Client: The target is a DUF4354 family protein from Morganellaceae: MKKLLLGLLLCSVGFGAVADWKYSEKVDEMRGTTQYFASLAPEKDNEGVAITLIAEGYNNKEAYNFHFSLNGAEFDCKVGDICSGLMKADNGEIKELLFELDKTNQLLGFVIGMRNFATELSGAKILYIELPILGKGMMQFKYEPNKLKWSM

The starting minibinder is: MRYRDGDPEAVRRLARKLYRYYRRKYPDKGEAIRRTLDAVVSAQPGRSLEDLLRFSDEALAAIAALQ

This is the structural model for those sequences.
């Protein structure tokens, strides 16, 4: 009976299921401040490589920095250096996306041009990011950013 | 928190890194300077016009020191 195959297709969790922002916080009791984090995974990994977008905010949940966290590979640029990639929001223009690699951690890239990046992110239904990955060339990642609940 | 408070030395470090990057990419020195200034200013969210002009001045000073 072929009814099981049809049932499996209908039970797909792919009904527009997309990664959503995951929120967390870190309290600095000495300074009386709270640091807020929001992370967004790509729609799917690309050949076992994933790049998580991380927004950093303070007490009023205003985003003030963005960075990339790379899993499954290393960025193809030198630690502490400026690295170049591409971004595209929806059907808009492909734009240069610069980031600075952490001084010691080849898995962390800090977005340069936060204002421009935040603008593209806040209006996007689909965001594409294409970044240099060691041994793999330029790799593309797709995000479906829901509205970040923070001010940007 | 590298660029959150507009620390002058952090701005100058970023300007030097960006200028070296753009000089490798663009033969025209003026274009490299222009792109460096734009990138430095764009790295400073929520800043007043006065702050952005100050960041531009810091970036220009850092570039001049590389000459």
């Amino acid at each position: 009976m072929k009814k099981l195959l049809l049932g499996l297709l209908l039970c797909s969790v792919g009904f527009g299921a997309v990664a959503d922002w995951k929120y967390s916080e870190k309290v600095d009791e000495m300074r009386g401040t709270t640091q807020y984090f929001a992370s967004l995974a790509p729609e799917k990994d690309n050949e076992g490589v994933a790049i998580t977008l991380i927004a950093e905010g303070y007490n009023n949940k205003e985003a003030y920095n963005f960075h990339f966290s790379l899993n499954g590979a290393e960025f193809d640029c030198k630690v502490g250096d400026i690295c170049s990639g591409l971004m595209k929001a929806d059907n808009g223009e492909i734009k240069e996306l610069l980031f600075e690699l952490d001084k010691t951690n080849q898995l962390l890239g800090f977005v340069i041009g936060m204002r421009n990046f935040a603008t593209e992110l806040s209006g996007a239904k689909i965001l594409y990011i294409e970044l240099p990955i060691l041994g793999k060339g330029m790799m593309q990642f797709k995000y479906e950013p829901n509205k970040l609940k923070w001010s940007m | 928190m590298r660029y959150r408070d507009g620390d002058p030395e952090a701005v100058r470090r970023l300007a030097r890194k960006l200028y070296r990057y753009y000089r490798r990419k663009y033969p025209d020195k003026g274009e490299a300077i222009r792109r460096t200034l734009d990138a430095v200013v764009s790295a400073q969210p929520g800043r007043s016009l006065e702050d952005l002009l100050r960041f531009s001045d810091e970036a220009l000073a850092a570039i001049a020191a590389l000459q």

Consultant: Every structure and outcome here is a computed prediction, with no laboratory measurement behind it.

Client: The first round changes the binder's first helix, with Y to A at position 21 and K to N at position 25. What happens?

Consultant: The pair is predicted to destabilize the complex, leaving no reliable binding pose. Y21 had rested against the target's I82, S84 and L98 and hydrogen bonded to S84 and E96, while K25 formed a salt bridge with E96. Alanine lacks the ring and asparagine the charge, so either loss could be responsible.

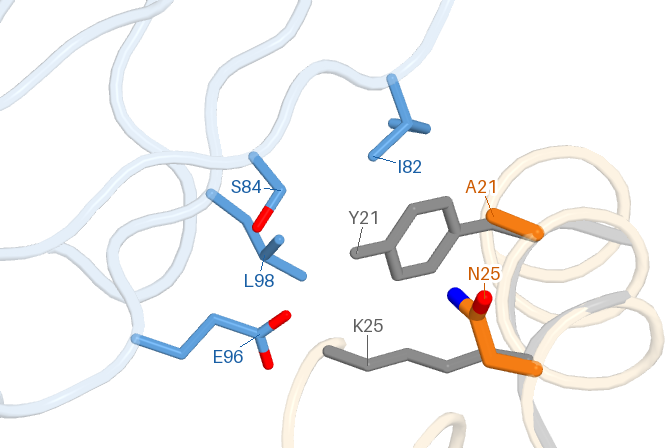
Y to A at position 21 and K to N at position 25 are overlaid on the earlier pose near I82, S84, E96 and L98, with old side chains gray, new ones orange and target residues blue. In every panel, a dashed line is a polar contact in that particular model; the text follows the consensus of the predictions, so the two can differ.

Client: In the binder's opening loop, what about R to V at position 2 and R to Y at position 4?

Consultant: Predicted stability is about the same, so the baseline stands. Position 2 gives up a salt bridge with the target's E100 and packing against F110, and position 4 leaves the target's Y58. The binder's M1 picks up F110, which may compensate.

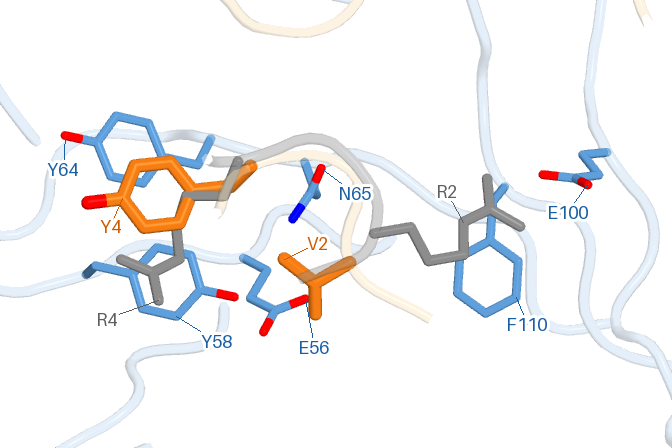
R to V at position 2 and R to Y at position 4 appear with target Y58, Y64, E100 and F110.

Client: And M to Q at position 1 with Y to R at position 3?

Consultant: The complex is predicted to be about as stable, and neither is kept. M1's packing against the target's Y58 and Y64 disappears, as does Y3's hydrogen bond to E100. These loop contacts seem dispensable.

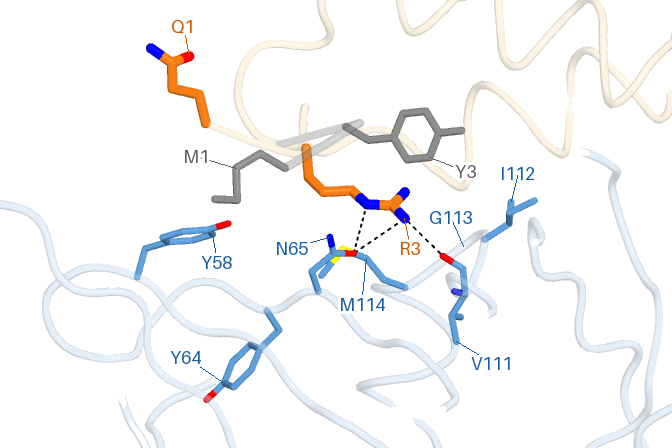
M to Q at position 1 and Y to R at position 3 appear with target Y58, Y64 and N65.

Client: What about M to P at position 1, with S to D at position 42 in the second helix?

Consultant: Together they are predicted to stabilize the complex, and they become the baseline. S42 only grazed the target's G113 to R115. D42 packs against G113, R115 and N116, forms a salt bridge with R115 and hydrogen bonds to the N116 backbone. The binder's L18 also gains the target's I112, while P1 merely brushes N65. An acid beside an arginine is a plausible explanation, though neither mutation is tried alone.

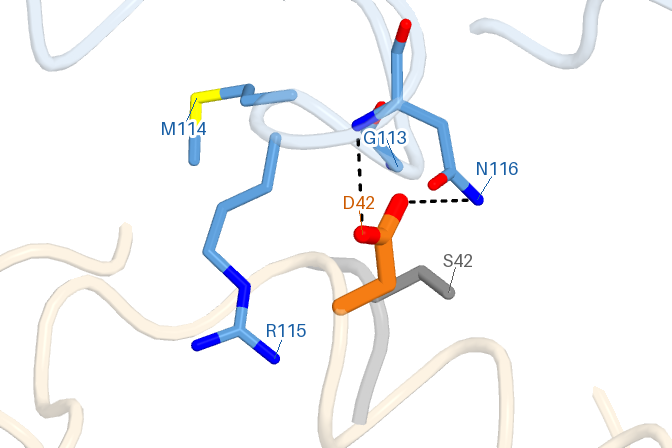
S to D at position 42 is shown with target G113, M114, R115 and N116.

Client: How do Y to A at position 3 and Y to S at position 21 fare?

Consultant: They are predicted to destabilize the complex severely and are dropped. No dependable pose remains. Since Y3 was replaceable earlier, suspicion falls on position 21, where serine keeps a hydroxyl but cannot span the target's I82, S84 and L98.

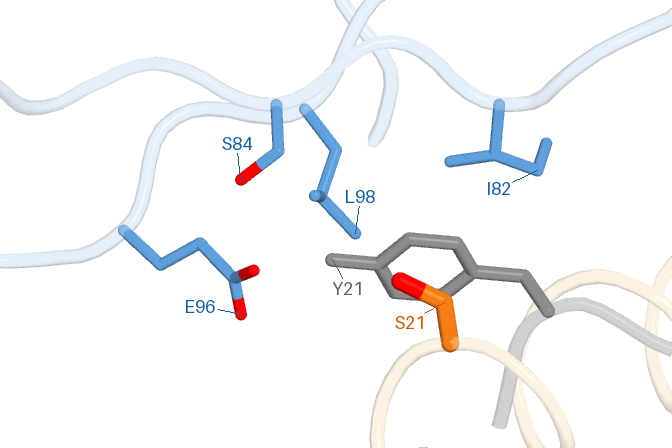
Y to S at position 21 is shown with target I82, S84, E96 and L98.

Client: Suppose the first helix gets L to M at position 18 and Y to L at position 21?

Consultant: A large destabilization is predicted, again without a trustworthy pose, so the baseline holds. Leucine at 21 is hydrophobic but lacks tyrosine's flat ring and its hydrogen bonds to the target's S84 and E96. Methionine may also disturb L18's fit against the target's I112.

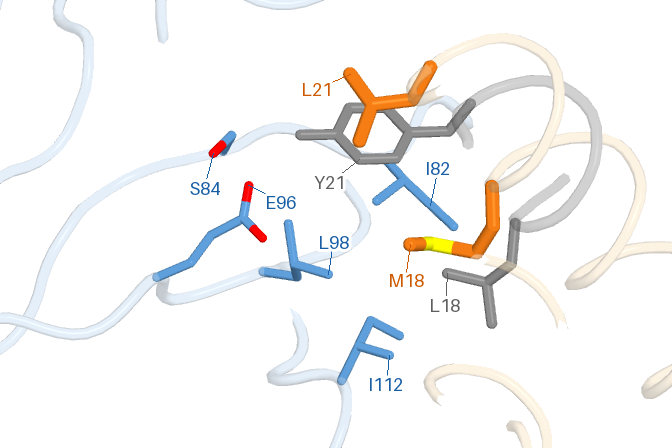
L to M at position 18 and Y to L at position 21 appear with target I82, S84, E96, L98 and I112.

Client: What about L to F at position 18 and D to L at position 42?

Consultant: This pair is predicted to destabilize the complex greatly and is discarded. The binder can no longer be placed with confidence. Leucine cannot make D42's salt bridge with the target's R115 or its hydrogen bond to N116, and phenylalanine may crowd I112.

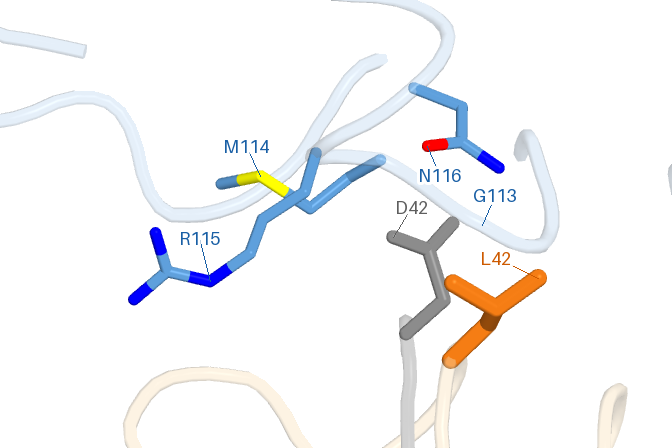
D to L at position 42 is shown with target G113, M114, R115 and N116.

Client: And Y to K at position 3, with K to R at position 17 in the first helix?

Consultant: Predicted stability hardly moves, and the baseline stays. Like lysine, R17 hydrogen bonds to the target's G80 backbone, packs against I82 and pairs with E100. K3 loses the tyrosine's hydrogen bond to E100 at no evident cost.

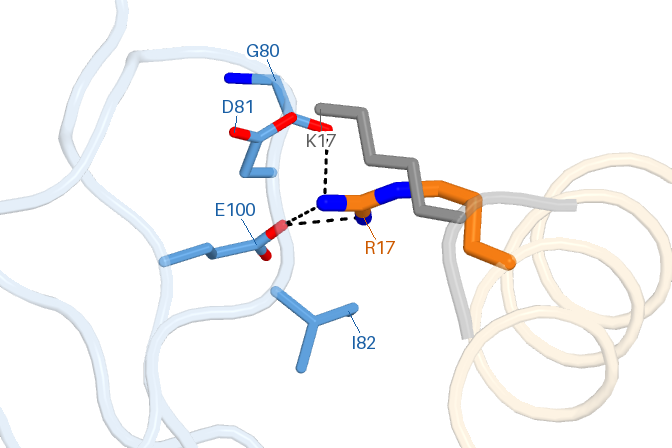
K to R at position 17 is shown with target G80, D81, I82 and E100.

Client: What does K to A at position 17 do alone?

Consultant: It is predicted to stabilize the complex and joins the baseline. Alanine surrenders the bonds to the target's G80 and E100, keeping only the packing against I82. Meanwhile the binder's R4 gains a hydrogen bond to the target's Y64 backbone and Y21 settles against E96, though L18 loses I112. Perhaps holding a long, flexible side chain here costs more than its polar contacts repay.

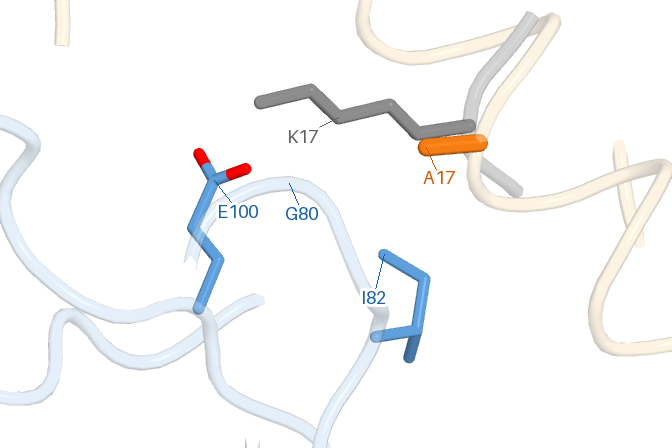
K to A at position 17 is shown with target G80, I82 and E100.

Client: What about A to E at position 65, in the third helix?

Consultant: The prediction is essentially unchanged, and it is not kept. Neither residue makes lasting contact with the target, so the added charge has no partner there.

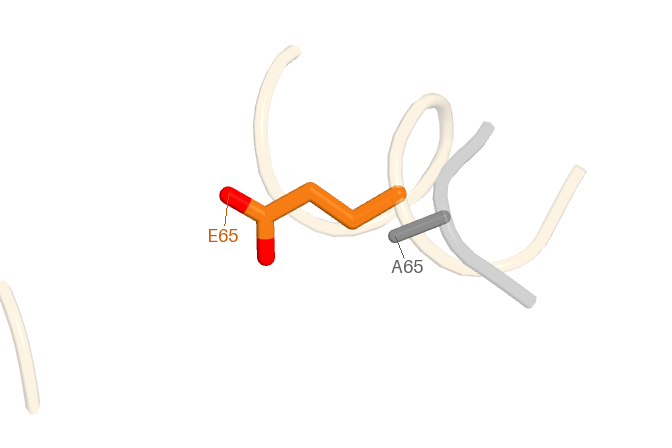
A to E at position 65 is shown, with no target residue near enough to draw.

Client: And Y to R at position 3, with A to S at position 43 in the second helix?

Consultant: These are predicted to leave stability much as it was, so the baseline remains. S43 adds a hydrogen bond to the target's G113 backbone. R3 trades the target's E100 for packing against Y64, while the binder's R4 moves from Y64 to E100. The loop seems simply to swap partners.

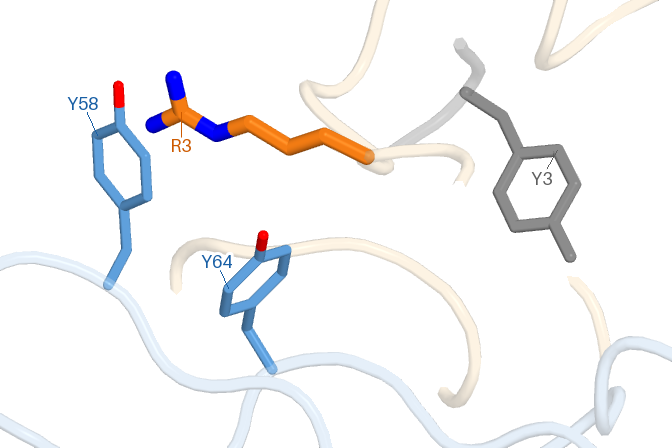
Y to R at position 3 appears near target Y58 and Y64, with the old binder overlaid on the new pose.

Client: How about R to P at position 2 by itself?

Consultant: No real change in stability is predicted, and it is set aside. In this baseline R2 has no steady hold on the target, and proline finds none either.

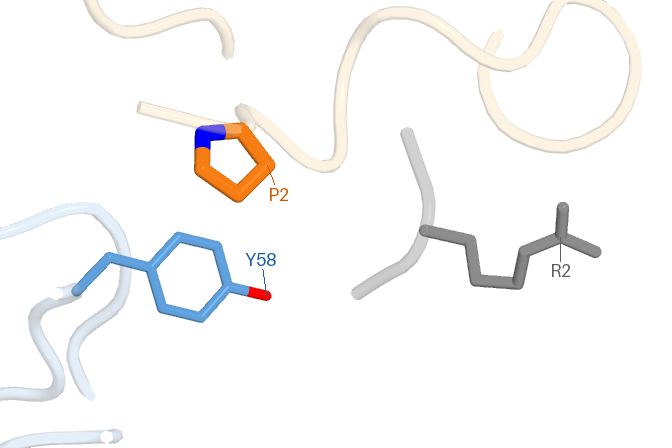
R to P at position 2 appears near target Y58, with the old binder overlaid on the new pose.

Client: What of Y to D at position 22, in the first helix, and A to Q at position 43?

Consultant: The complex is predicted to be sharply destabilized, with no credible pose, so both are dropped. Y22 lay at the edge of the target's E96 and L98, where aspartate could be repelled by E96. A43 sat beside the target's I112 to M114, a space that accepted serine but may be too tight for glutamine.

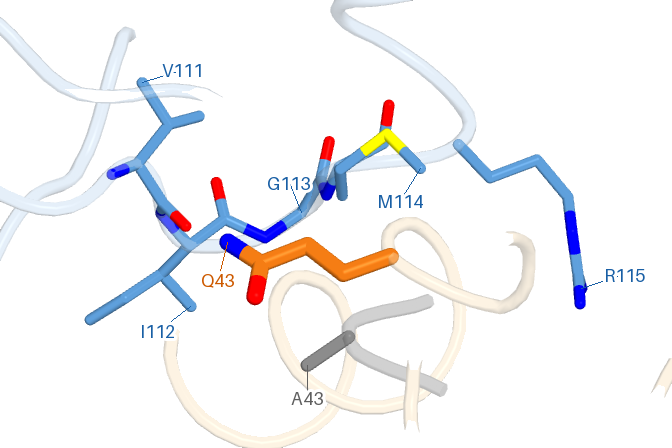
A to Q at position 43 is overlaid on the earlier pose near target V111 to R115.

Client: What if R to P at position 2 comes with Y to R at position 3?

Consultant: That combination is predicted to stabilize the complex and becomes the baseline. P2 now packs against the target's E100 and F110. R3 has no steady contact, but the binder's R4 takes over E100 with a salt bridge. Neither mutation helped in earlier rounds, which suggests they work together: removing Y3 may free the loop to seat the proline.

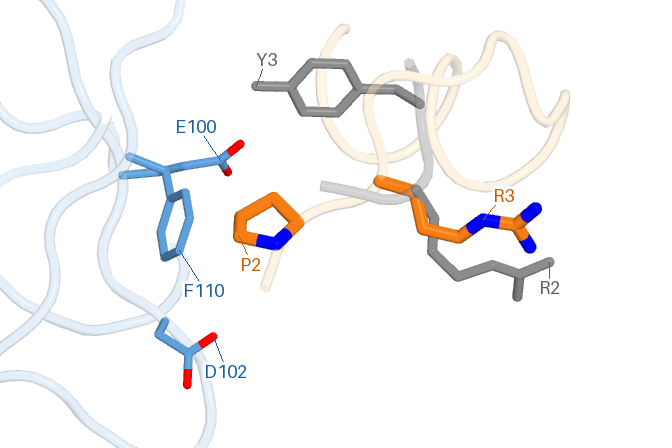
R to P at position 2 and Y to R at position 3 appear near target E100, D102 and F110, with the old binder overlaid on the new pose.

Client: Then what about P to I at position 2?

Consultant: Isoleucine is predicted to destabilize the complex, so proline stays. Both pack against the target's E100 and F110, although the binder's A43 loses its contact with I112. The contacts explain little; proline's rigidity may help hold this arrangement of the loop.

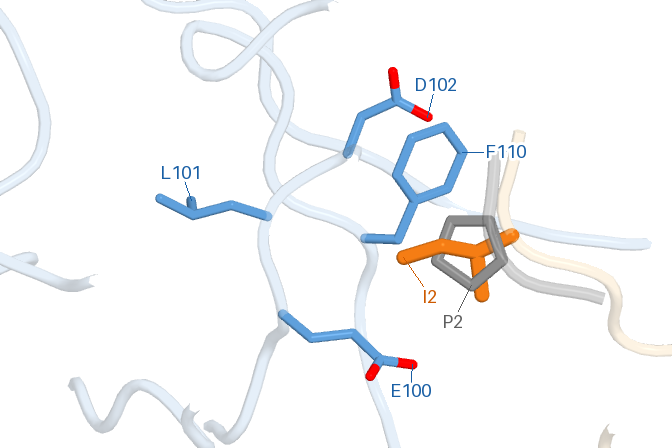
P to I at position 2 is shown with target E100, L101, D102 and F110.

Client: And R to M at position 4 with K to W at position 25?

Consultant: They are predicted to destabilize the complex substantially and are not kept. M4 only packs against the target's Y64, losing R4's salt bridge with E100 and hydrogen bonds to Y64 and V111. W25 loses the salt bridge with E96, and the binder's P2 comes off E100 and F110. Stripping partners from both glutamates probably matters.

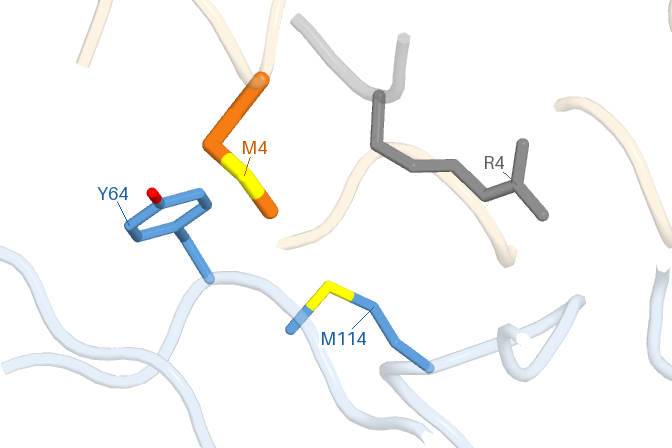
R to M at position 4 appears near target Y64 and M114, with the old binder overlaid on the new pose.

Client: In the first helix, what about L to Y at position 14 and A to K at position 17?

Consultant: Destabilization is predicted, so the baseline is retained. K17 recovers its bonds to the target's G80 and E100, but Y14 packs against E100 where leucine met I112. The pose shifts, pulling the binder's P2 and R4 off E100. Two larger side chains may be crowding that glutamate.

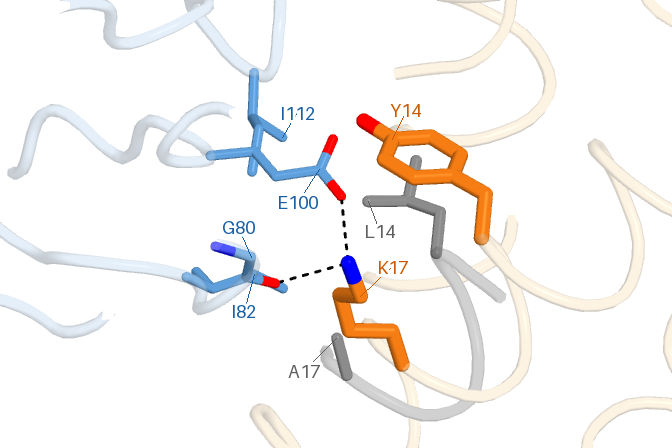
L to Y at position 14 and A to K at position 17 appear with target G80, I82, E100 and I112.

Client: How about R to Y at position 4, with Q to M at position 44 in the loop after the second helix?

Consultant: The pair is predicted to stabilize the complex and is carried forward. Y4 replaces arginine's salt bridge with a hydrogen bond to the target's E100 and gives up the bonds to Y64 and V111. M44 keeps glutamine's backbone hydrogen bond to the target's R115, and the binder's D42 gains packing against N116. The contacts do not clearly explain the gain or say which mutation earns it.

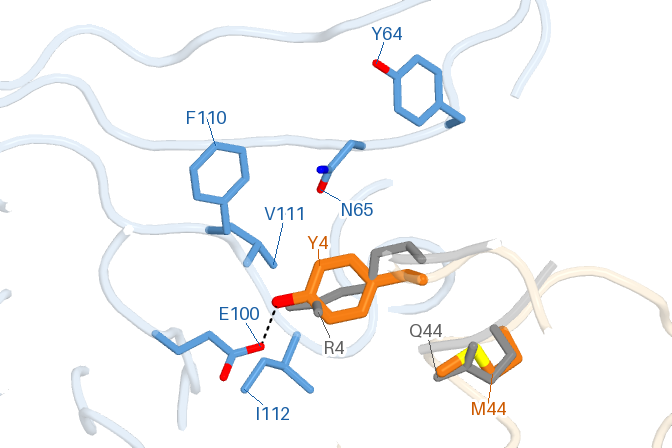
R to Y at position 4 and Q to M at position 44 appear with target Y64, E100, F110 and I112.

Client: Which design is best overall?

Consultant: This latest baseline, with a confidently modelled interface and a complex predicted to be far more stable than at the start. It carries P1, P2, R3, Y4, A17, D42 and M44: PPRYDGDPEAVRRLARALYRYYRRKYPDKGEAIRRTLDAVVDAMPGRSLEDLLRFSDEALAAIAALQ

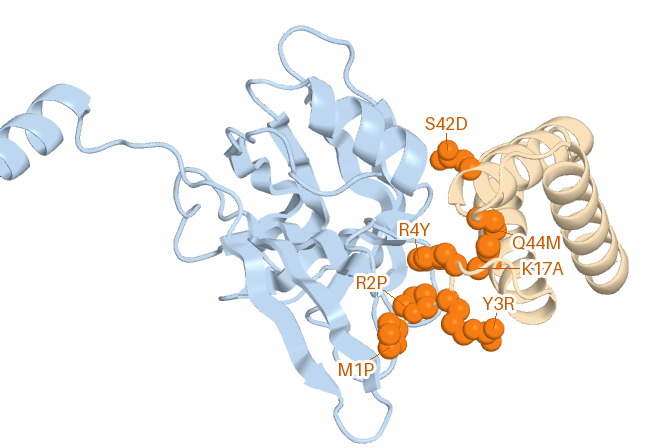
The whole final complex shows the target in pale blue, the binder in pale orange and the side chains changed from the start as orange spheres.

Client: So what does this target want from a binder?

Consultant: The predictions favor a first helix that covers the target's hydrophobic I82, L98 and I112 using Y21, L14 and L18, with a small alanine at 17. The target's glutamates need polar partners: the binder's K25 and Y21 for E96, and Y4 and R13 for E100. With Y3 replaced by arginine, proline at 2 suits the target's F110. At the target's G113 to N116, the predictions favor aspartate at binder position 42, a small residue at 43 and a backbone hydrogen bond from 44.

They disfavor replacing Y21, K25 or L18, putting an acid at 22, making 42 hydrophobic, and adding bulk at 14, 17 or 43. Most of those warnings come from paired mutations, so the individual blame is inferred.